# Reading an antibody interface on DNA polymerase subunit beta

The binder covers a mixed surface on DNA polymerase subunit beta from an Acidobacteriota bacterium: a glycine-rich loop, a helix with exposed leucines, and a neighbouring strand with charged residues. All structures and outcomes here come from computer prediction, and none has been confirmed by experiment.

Target: MDALPPLIAGKLPEVRALCEKYHVKRLGVFGSVAKGTFDPERSDIDFVVEFDEDPTNTRYGWGGRLLAILSDLENVFGRKVDVVERRAIENPYFHQVLALTERPVYERTRAA

The binder is an antibody Fv with a heavy chain (HC) and a light chain (LC), each numbered sequentially. Residues without a chain label belong to the target.

Starting design: VH: QVQLVESGGGVVQPGGSLRLSCAASGFTFSDYYMHWVRQVPGKGLEWVAIIARNGISKYYADSVQGRFTISRDNSKKTLFLRMNSLRAEDTAVYYCAKHDYSPKGADYWGQGTLVTVSS VL: DIQMTQSPSTLSASVGDRVTITCRASQGIDNFLAWYQQKPGKAPKLLIYKASSLQSGVPSRFSGSGSGTEFTLTITSLQPEDFATYYCQQHYGSNTFGQGTKVEIK

Modelled complex:
């Protein structure tokens, strides 16, 4: 597994704590941070999230938690972030960007 | 100074379509999640949809899923709601609302636009 | 979805009274709870967010409390401008509102 960008790697404990707080199943980074074109002074950080709750409510059940983790991640990184819920993505171009650039940050399984 | 102005409401037959617009000013529109919330006259509030700052993540109430589409044009500072397959129960005042970063819920609202679905 | 039940539906009170409105969630919503005030013919106005945080510009006679499933909005000295309908809203999961509490003077 490729090493995470230093910006993300330096905050992993804080990011993991937020994922646990908001019951995140998976969190990844994508876009400029994942591709190595990231400008530390200007770039936003793009996250893709999957929540560990009832998938039958998938399109309706995450509003406040998504915005809460977005706000907390902005505090952790001191910059603007975007958070996209994986199951809400319908754009095929965006799915292609994720397939090519996404790097995992957190996954809630109890792997050793 | 924050202003949200809805337009595009009117009378439409069941099964018809309508597109609402919300013009925003007084804040950096592209920095904020935006809501649509509706209220049947004399009744309570019902959340309809929310859209992320970049327009990619979109989320809908069960009652409108598959029939309504939220969208935004950040260059024009405008939020949209395309409503298809309209039903009598969609009759309401539709409010545009801004959602703050610290998840406060909807901190600023427009004055609303009335949609009437009648035969 | 998470149901929000407000009580009472209507409340009569005099200027200067302490008024309490309660809101119960059908499941835990932590502090993802907001309170709004709505006057006739007007859009709702945010009063309280995160269950207990006062929105800027809202008078200090308004306060919110609670977490989990039980929440309270309190007005400690009711003023003539405070009679309105009040709504709670959860945004922990889906976004849902309580049915409203109408506060009437007298």
């Amino acid at each position: 597994m490729d090493a995470l960008p230093p910006l993300i790697a330096g905050k992993l404990p804080e990011v993991r704590a937020l994922c646990e707080k908001y019951h995140v199943k998976r969190l990844g980074v994508f876009g400029s941070v994942a591709k190595g074109t990231f400008d530390p002074e200007r770039s936003d950080i793009d996250f893709v999230v999957e929540f560990d709750e009832d998938p039958t409510n998938t399109r309706y059940g995450w509003g406040g938690r998504l915005l809460a983790i977005l706000s907390d991640l902005e505090n952790v990184f001191g910059r603007k972030v975007d958070v996209v819920e994986r199951r809400a993505i319908e754009n095929p171009y965006f799915h292609q960007v994720l397939a090519l650039t996404e790097r995992p940050v957190y996954e809630r399984t109890r792997a050793a | 100074q924050v202003q949200l102005v809805e337009s595009g409401g009117g009378v439409v037959q069941p099964g018809g379509s309508l597109r609402l617009s919300c013009a925003a000013s007084g804040f950096t529109f592209s920095d904020y999640y935006m809501h649509w919330v509706r209220q049947v006259p004399g009744k309570g509030l019902e959340w309809v949809a929310i859209i992320a700052r970049n327009g990619i993540s979109k989320y809908y109430a069960d009652s409108v899923q598959g029939r309504f589409t939220i969208s935004r044009d950040n260059s024009k500072k405008t939020l949209f709601l395309r409503m298809n397959s309209l039903r009598a129960e969609d009759t309401a005042v539709y409010y545009c609302a801004k959602h703050d970063y610290s998840p406060k819920g909807a901190d600023y609202w427009g004055q609303g636009t009335l949609v009437t679905v009648s035969s | 979805d998470i149901q929000m039940t407000q009580s009472p539906s209507t409340l009569s009170a005099s200027v200067g009274d302490r008024v309490t409105i309660t809101c119960r969630a059908s499941q835990g919503i932590d502090n993802f709870l907001a309170w709004y005030q709505q006057k006739p013919g007007k859009a709702p106005k945010l009063l309280i967010y995160k269950a207990s945080s006062l929105q800027s510009g809202v008078p200090s006679r308004f306060s919110g409390s609670g977490s989990g499933t039980e929440f309270t909005l309190t007005i400690t000295s009711l003023q003539p401008e405070d009679f309105a309908t009040y709504y709670c809203q959860q945004h922990y999961g889906s976004n849902t509102f309580g049915q409203g509490t109408k506060v009437e003077i007298k």

Each step mutates the template, meaning the best design so far.

## Step 1

Q: HC I56 rests on target F94, HC Y59 on W62, E85 and A88, and LC F32 on Y22, G64, R65 and A68. In your opinion, do HC I56Y, HC Y59V and LC F32T together push predicted affinity up or down?

A: Down, sharply, so the template stays. The model cannot place this variant reliably. Two aromatic rings are lost and a bulky one appears elsewhere, but no single mutation can be blamed.

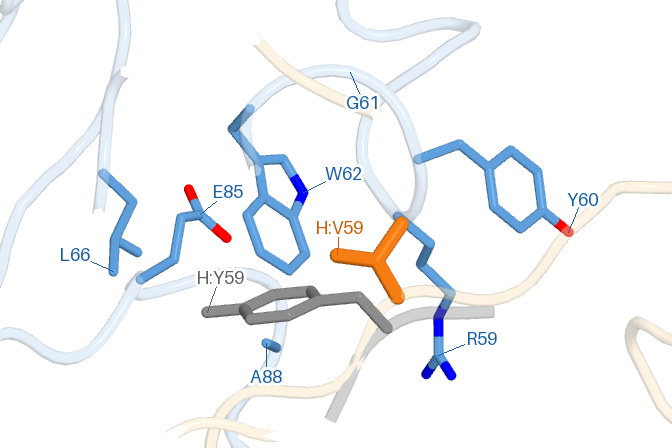
HC Y59V, laid onto the earlier design's pose near target W62, E85 and A88, with the old side chain gray, the new one orange and target residues blue. Throughout, dashed lines are the polar contacts of just the one model drawn; the text goes by what most predictions agree on, which may be fewer bonds.

## Step 2

Q: HC A52 and LC N95 have no steady target contact, while LC Y92 lies against R65. Does the variant with HC A52F, LC Y92H and LC N95Y retain less predicted affinity than the template?

A: No, it holds more, and becomes the template. The pose shifts. HC F52 covers target L66 and L67, LC H92 meets Y60 and hydrogen-bonds to the backbone of R59, G61 and G64, and LC Y95 grazes L67. Burying leucines and pairing with the loop could both help, but the credit belongs to the set.

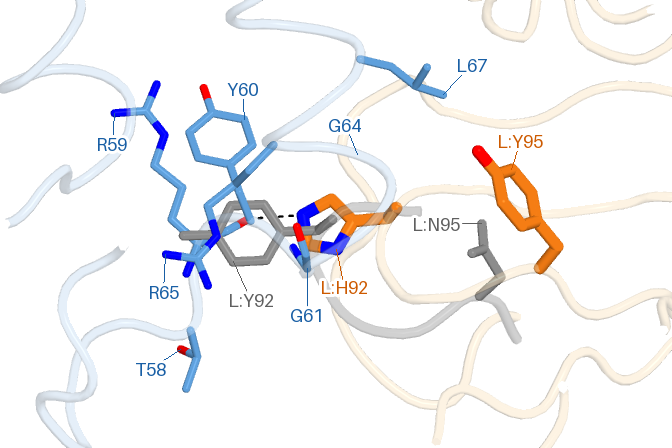
LC Y92H and LC N95Y with target R59, Y60, G61, G64, R65 and L67.

## Step 3

Q: HC I56, in CDR-H2, sits against target V84 and F94. For HC I56L, in which direction does predicted binding change?

A: Steeply downward, and the template stays. No dependable pose emerges. Leucine is just as large and similarly hydrophobic, so isoleucine's branch near the backbone probably matters for the fit or the loop's shape.

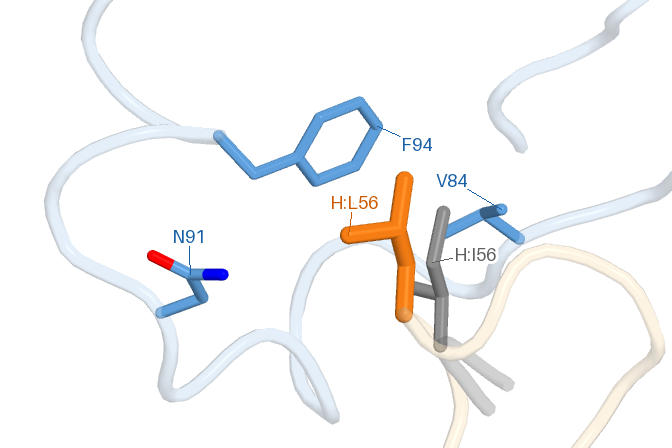
HC I56L with target V84, N91 and F94.

## Step 4

Q: HC S57 only brushes target V83, V84 and E85. Is HC S57N predicted to bind more strongly?

A: Yes, it appears to, and the mutation is carried forward. Asparagine hydrogen-bonds to the backbone of V83 and E85. Its amide reaches farther than serine's hydroxyl and can both donate and accept, which likely suits an exposed strand edge.

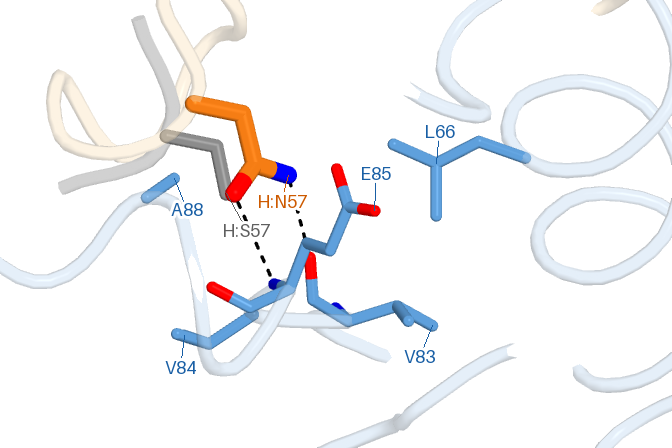
HC S57N with target L66, V83, V84, E85 and A88.

## Step 5

Q: HC N57 now bonds to the backbone of target V83 and E85. Predict the outcome of HC N57I on complex formation.

A: It is predicted to be strongly disfavoured, so asparagine stays. The variant has no trustworthy pose. Isoleucine's side chain cannot hydrogen-bond and would presumably leave the strand's polar groups covered but unpaired.

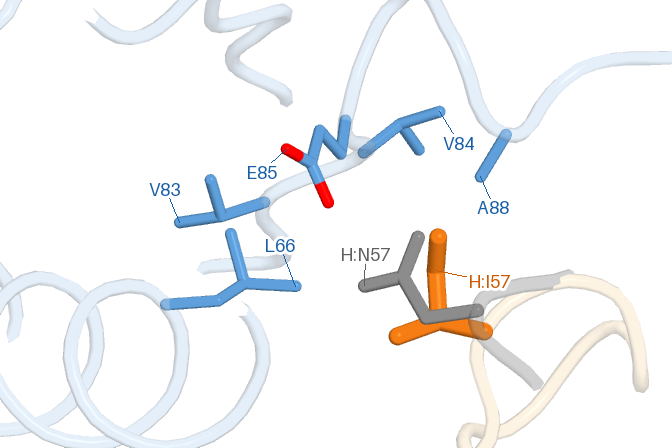
HC N57I with target L66, V83, V84, E85 and A88.

## Step 6

Q: HC Y59 lies against target W62 and L66 and hydrogen-bonds to E85. Would you expect HC Y59D to push affinity up or down?

A: Far down in the prediction, and the template stays. The model finds no convincing placement. Aspartate removes the ring and brings a negative charge toward E85, and either change could be costly.

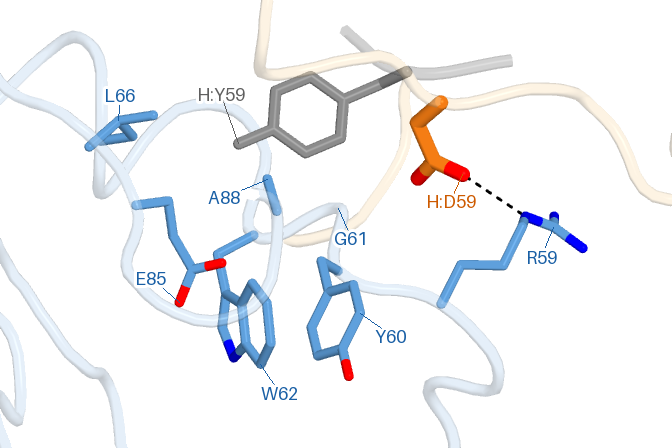
HC Y59D with target W62, L66, E85 and A88.

## Step 7

Q: LC Y95, in CDR-L3, now leans on target W62. Does LC Y95F retain less predicted affinity than the template?

A: No, it retains about the same, and is not adopted. The phenylalanine meets G63, G64 and L67, while HC W47, I50 and Y59 lose W62. New contacts seem to offset old ones, making this hydroxyl dispensable.

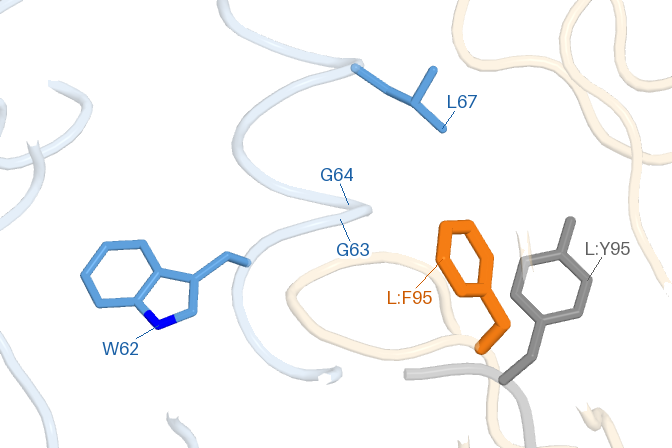
LC Y95F with target W62, G63, G64 and L67.

## Step 8

Q: HC S102, in CDR-H3, just skims target S71. For HC S102R, indicate the direction of any change in predicted binding.

A: There is no clear change, and serine stays. Arginine also only skims S71 and forms no salt bridge, so its charge probably goes unused. Elsewhere, some contacts with W62 give way to contacts with G63.

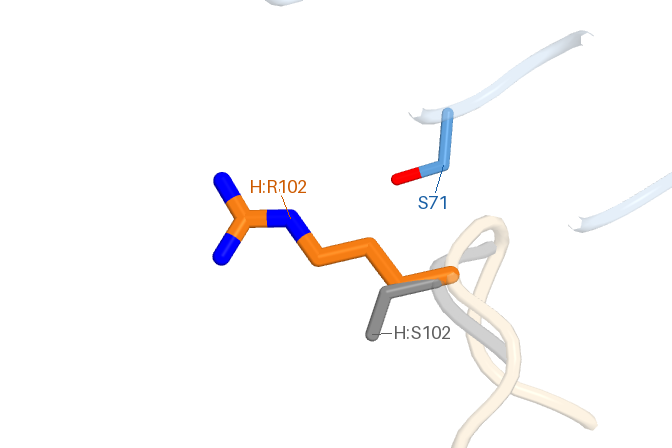
HC S102R with target S71.

## Step 9

Q: HC Y33, in CDR-H1, rests against target L67. Is HC Y33L predicted to bind more strongly?

A: Yes, it appears stronger, and becomes the template. Yet leucine makes only glancing contact with L67, so the contacts do not explain the gain. A smaller side chain may leave its neighbours more room.

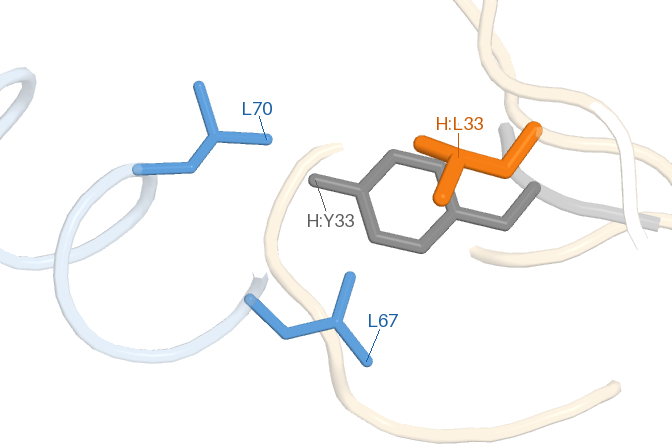
HC Y33L with target L67 and L70.

## Step 10

Q: HC F52 spans target L66, L67 and L70. Predict how HC F52L affects complex formation.

A: Complex formation is predicted to be disfavoured, and the template stays. Leucine keeps L66 but loses L67 and L70. It seems too small to cover this hydrophobic face of the helix.

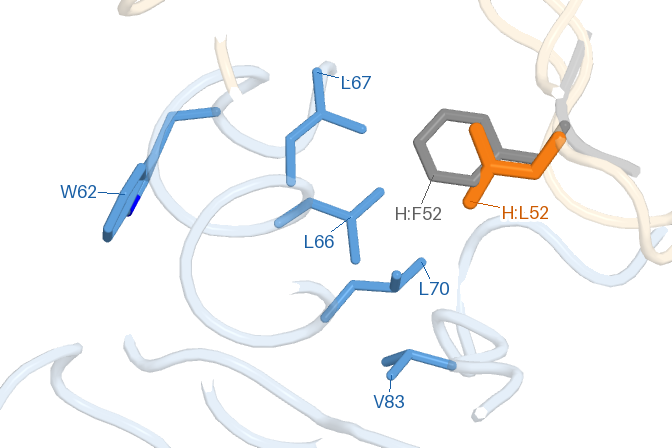
HC F52L with target W62, L66, L67, L70 and V83.

## Step 11

Q: HC P103 touches target S71, LC F32 touches G64, and LC H92 meets R59 and bonds backbone to backbone with G64. Do you think HC P103T, LC F32Y and LC H92Y push predicted affinity up or down?

A: Neither direction, it seems, and none is kept. HC T103 loses steady contact, LC Y32 still covers G64, and LC Y92 meets Y60 while keeping the G64 bond. That bond needs no particular side chain, which may explain the tolerance, though opposing effects could also cancel.

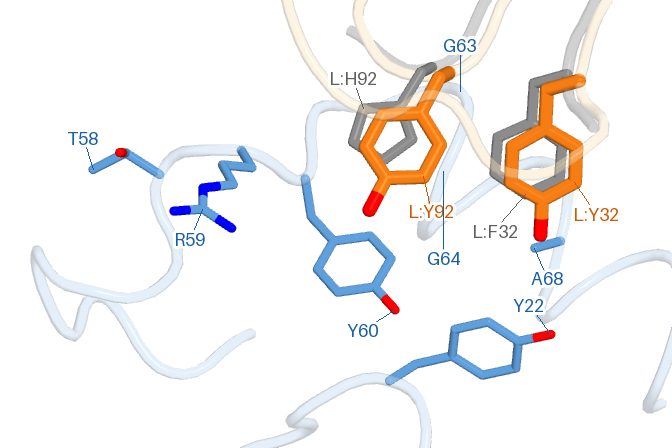
LC H92Y and LC F32Y with target R59, Y60, G63, G64 and A68.

## Step 12

Q: HC N54 hydrogen-bonds to target D82, LC F32 lies over G64, and LC Y95 meets W62. Does the variant with HC N54S, LC F32H and LC Y95F retain less predicted affinity?

A: Yes, it retains less, so the template stays. HC S54 only brushes D82 and V84, LC H32 grazes A68, and LC F95 meets L67. LC H92 also loses its bond to G64. LC Y95F alone was neutral on an earlier template, which casts suspicion on the other two mutations without separating them.

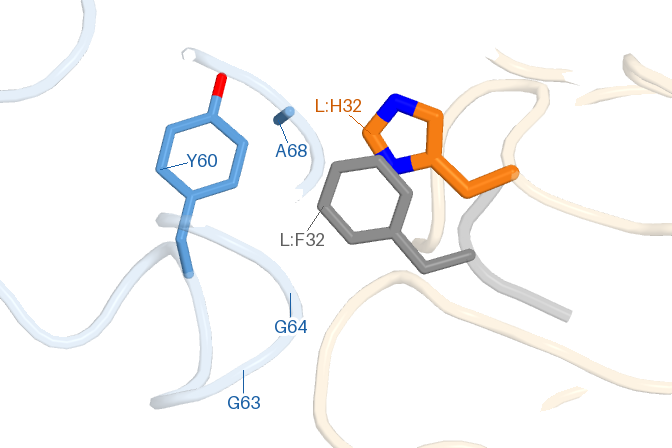
LC F32H with target Y60, G63, G64 and A68.

## Step 13

Q: HC P103 sits against target S71. For HC P103V, which way does predicted binding move?

A: It shows no real movement, and proline stays. Valine touches S71 only lightly, suggesting that this contact contributes little.

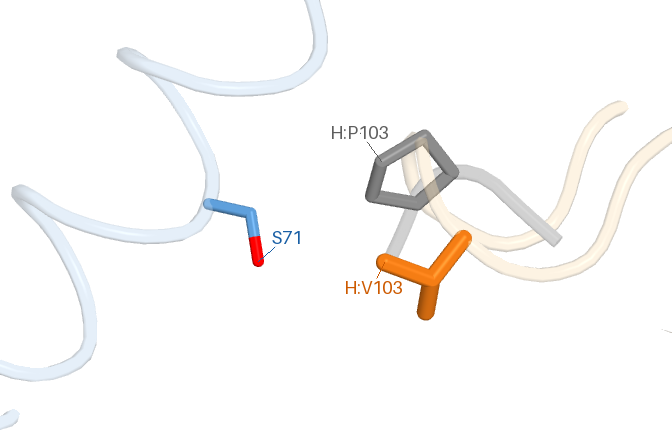
HC P103V beside target S71, with the old binder laid onto the new pose.

## Step 14

Q: HC R53 forms a salt bridge with target E74, lies along K80 and bonds to the V81 backbone. HC N57 bonds to the V83 and E85 backbone, and HC Y101 grazes E74. Is the variant with HC R53N, N57H and Y101F predicted to bind more strongly?

A: No, it appears far weaker, and the template stays. HC N53 has no steady contact, HC H57 keeps the E85 bond but loses that to V83, and HC F101 skims L67, L70 and S71. The lost polar links are a plausible cause, but no mutation is isolated.

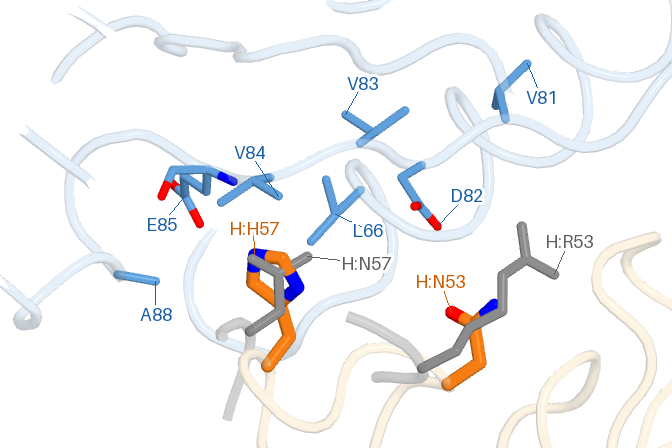
HC N57H and HC R53N with target L66, V81, D82, V83, V84 and E85.

## Step 15

Q: HC F52 covers target L66, L67 and L70. Predict the effect of HC F52Y on complex formation.

A: It is predicted to be essentially unaffected, and phenylalanine stays. Tyrosine lies on L66 and L70 and hydrogen-bonds to the L67 backbone. The ring apparently does the main work, with no net gain from the hydroxyl.

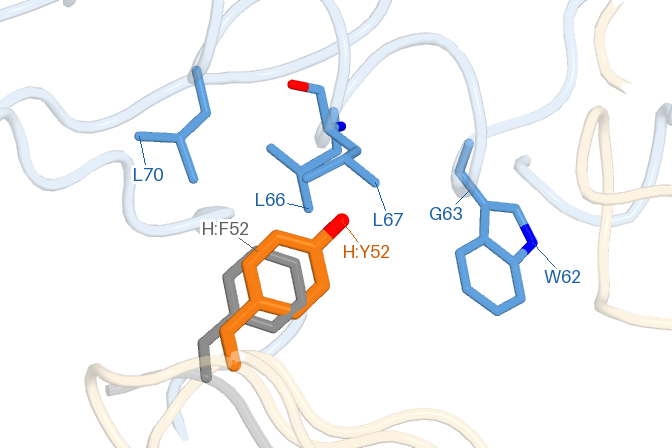
HC F52Y with target W62, G63, L66, L67 and L70.

## Step 16

Q: Starting again from HC F52 on target L66, L67 and L70, would you say HC F52M pushes predicted affinity up or down?

A: Down by a large margin, so the template stays. Methionine reaches only L66, as leucine did. Both results suggest a need for a broad, flat ring, although the contacts do not show why methionine fares worse.

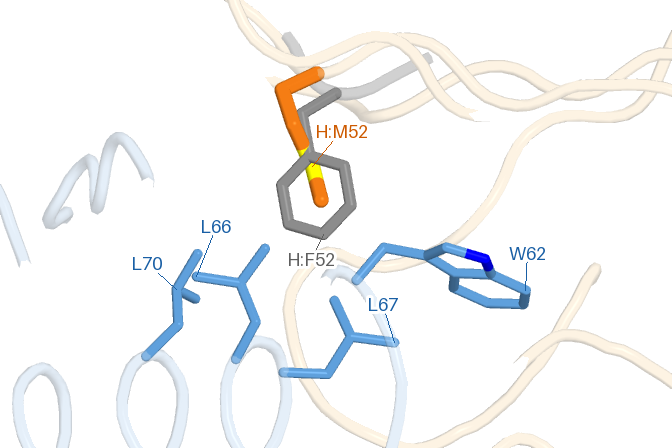
HC F52M with target W62, L66, L67 and L70.

## Step 17

Q: LC S94 makes slight contact with target W62. Does LC S94T retain less predicted affinity than the template?

A: No, it retains about the same, and is not adopted. Threonine settles against W62, but an extra methyl group probably buries too little surface to matter.

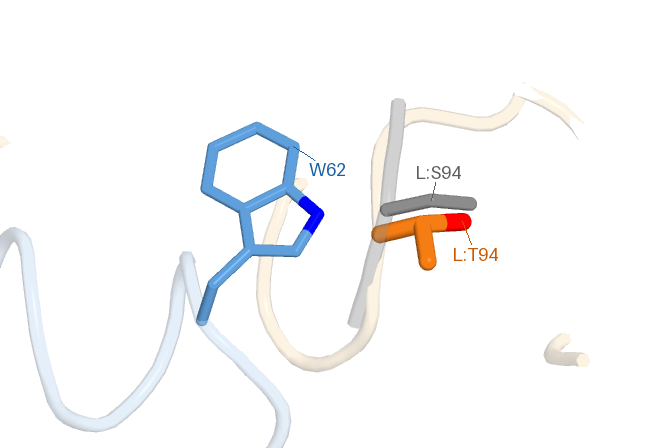
LC S94T with target W62.

## Step 18

Q: HC Y59 rests on target W62 and L66 and hydrogen-bonds to E85. For HC Y59F, indicate the direction of any predicted change in binding.

A: Downward: predicted binding deteriorates greatly, and tyrosine stays. The ring still meets W62 and L66, but the E85 bond is gone. HC N54 also loses D82, which pairs with HC R53 instead. The hydroxyl therefore seems important, consistent with the poor showing of aspartate and of the valine-containing variant.

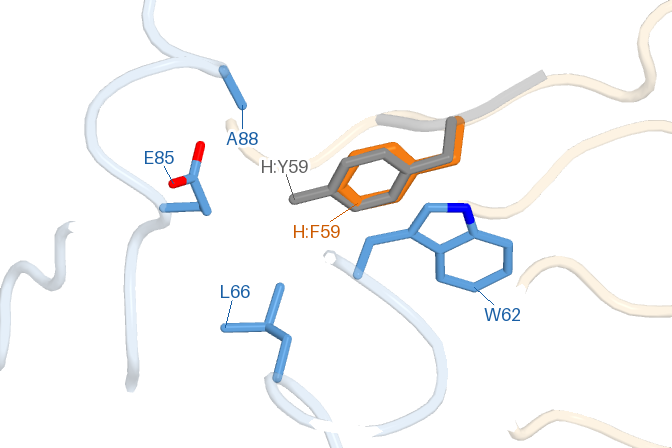
HC Y59F with target W62, L66, E85 and A88.

## The best design

The template from step 9 is the best overall. It carries HC Y33L, A52F and S57N with LC Y92H and N95Y. It is predicted to bind far better than the start, and its interface is modelled with confidence.

Final design: VH: QVQLVESGGGVVQPGGSLRLSCAASGFTFSDYLMHWVRQVPGKGLEWVAIIFRNGINKYYADSVQGRFTISRDNSKKTLFLRMNSLRAEDTAVYYCAKHDYSPKGADYWGQGTLVTVSS VL: DIQMTQSPSTLSASVGDRVTITCRASQGIDNFLAWYQQKPGKAPKLLIYKASSLQSGVPSRFSGSGSGTEFTLTITSLQPEDFATYYCQQHHGSYTFGQGTKVEIK

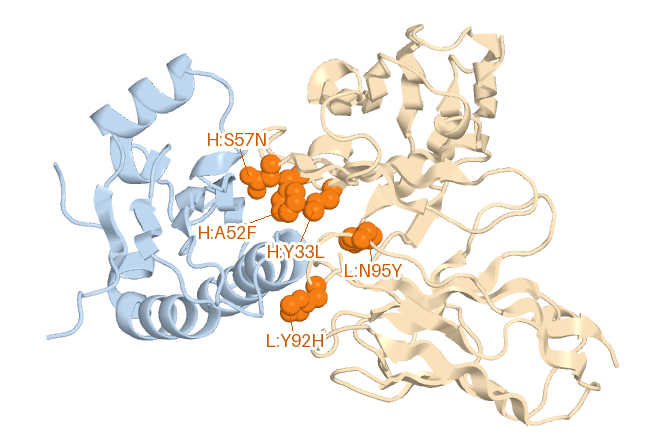
The whole final complex, with the target pale blue, the binder pale orange and side chains that differ from the start as orange spheres.

## What this target wants

The predictions favour an interface carried mainly by CDR-H2. They prefer an aromatic ring at HC 52 over target L66, L67 and L70, and isoleucine at HC 56 against V84, I89 and F94. Asparagine at HC 57 pairs with the strand backbone, while tyrosine at HC 59 supplies both a ring for W62 and L66 and a hydroxyl for E85.

HC R53, facing target E74, and HC N54, facing D82, look worth keeping, though they were changed only in combinations. The salt bridge from HC D31 to K80 is untested. Leucine is favoured over tyrosine at HC 33, for reasons that remain unclear.

CDR-L3 holds target G63 and G64 through backbone bonds and tolerates conservative changes at LC 94 and 95. HC 102 and 103 also appear permissive, with no gain from the mutations tried.

The predictions argue against non-aromatic residues at HC 52, leucine at HC 56, a purely hydrophobic side chain at HC 57, and losing the tyrosine hydroxyl at HC 59. At this interface, even a conservative mutation can carry a large predicted cost.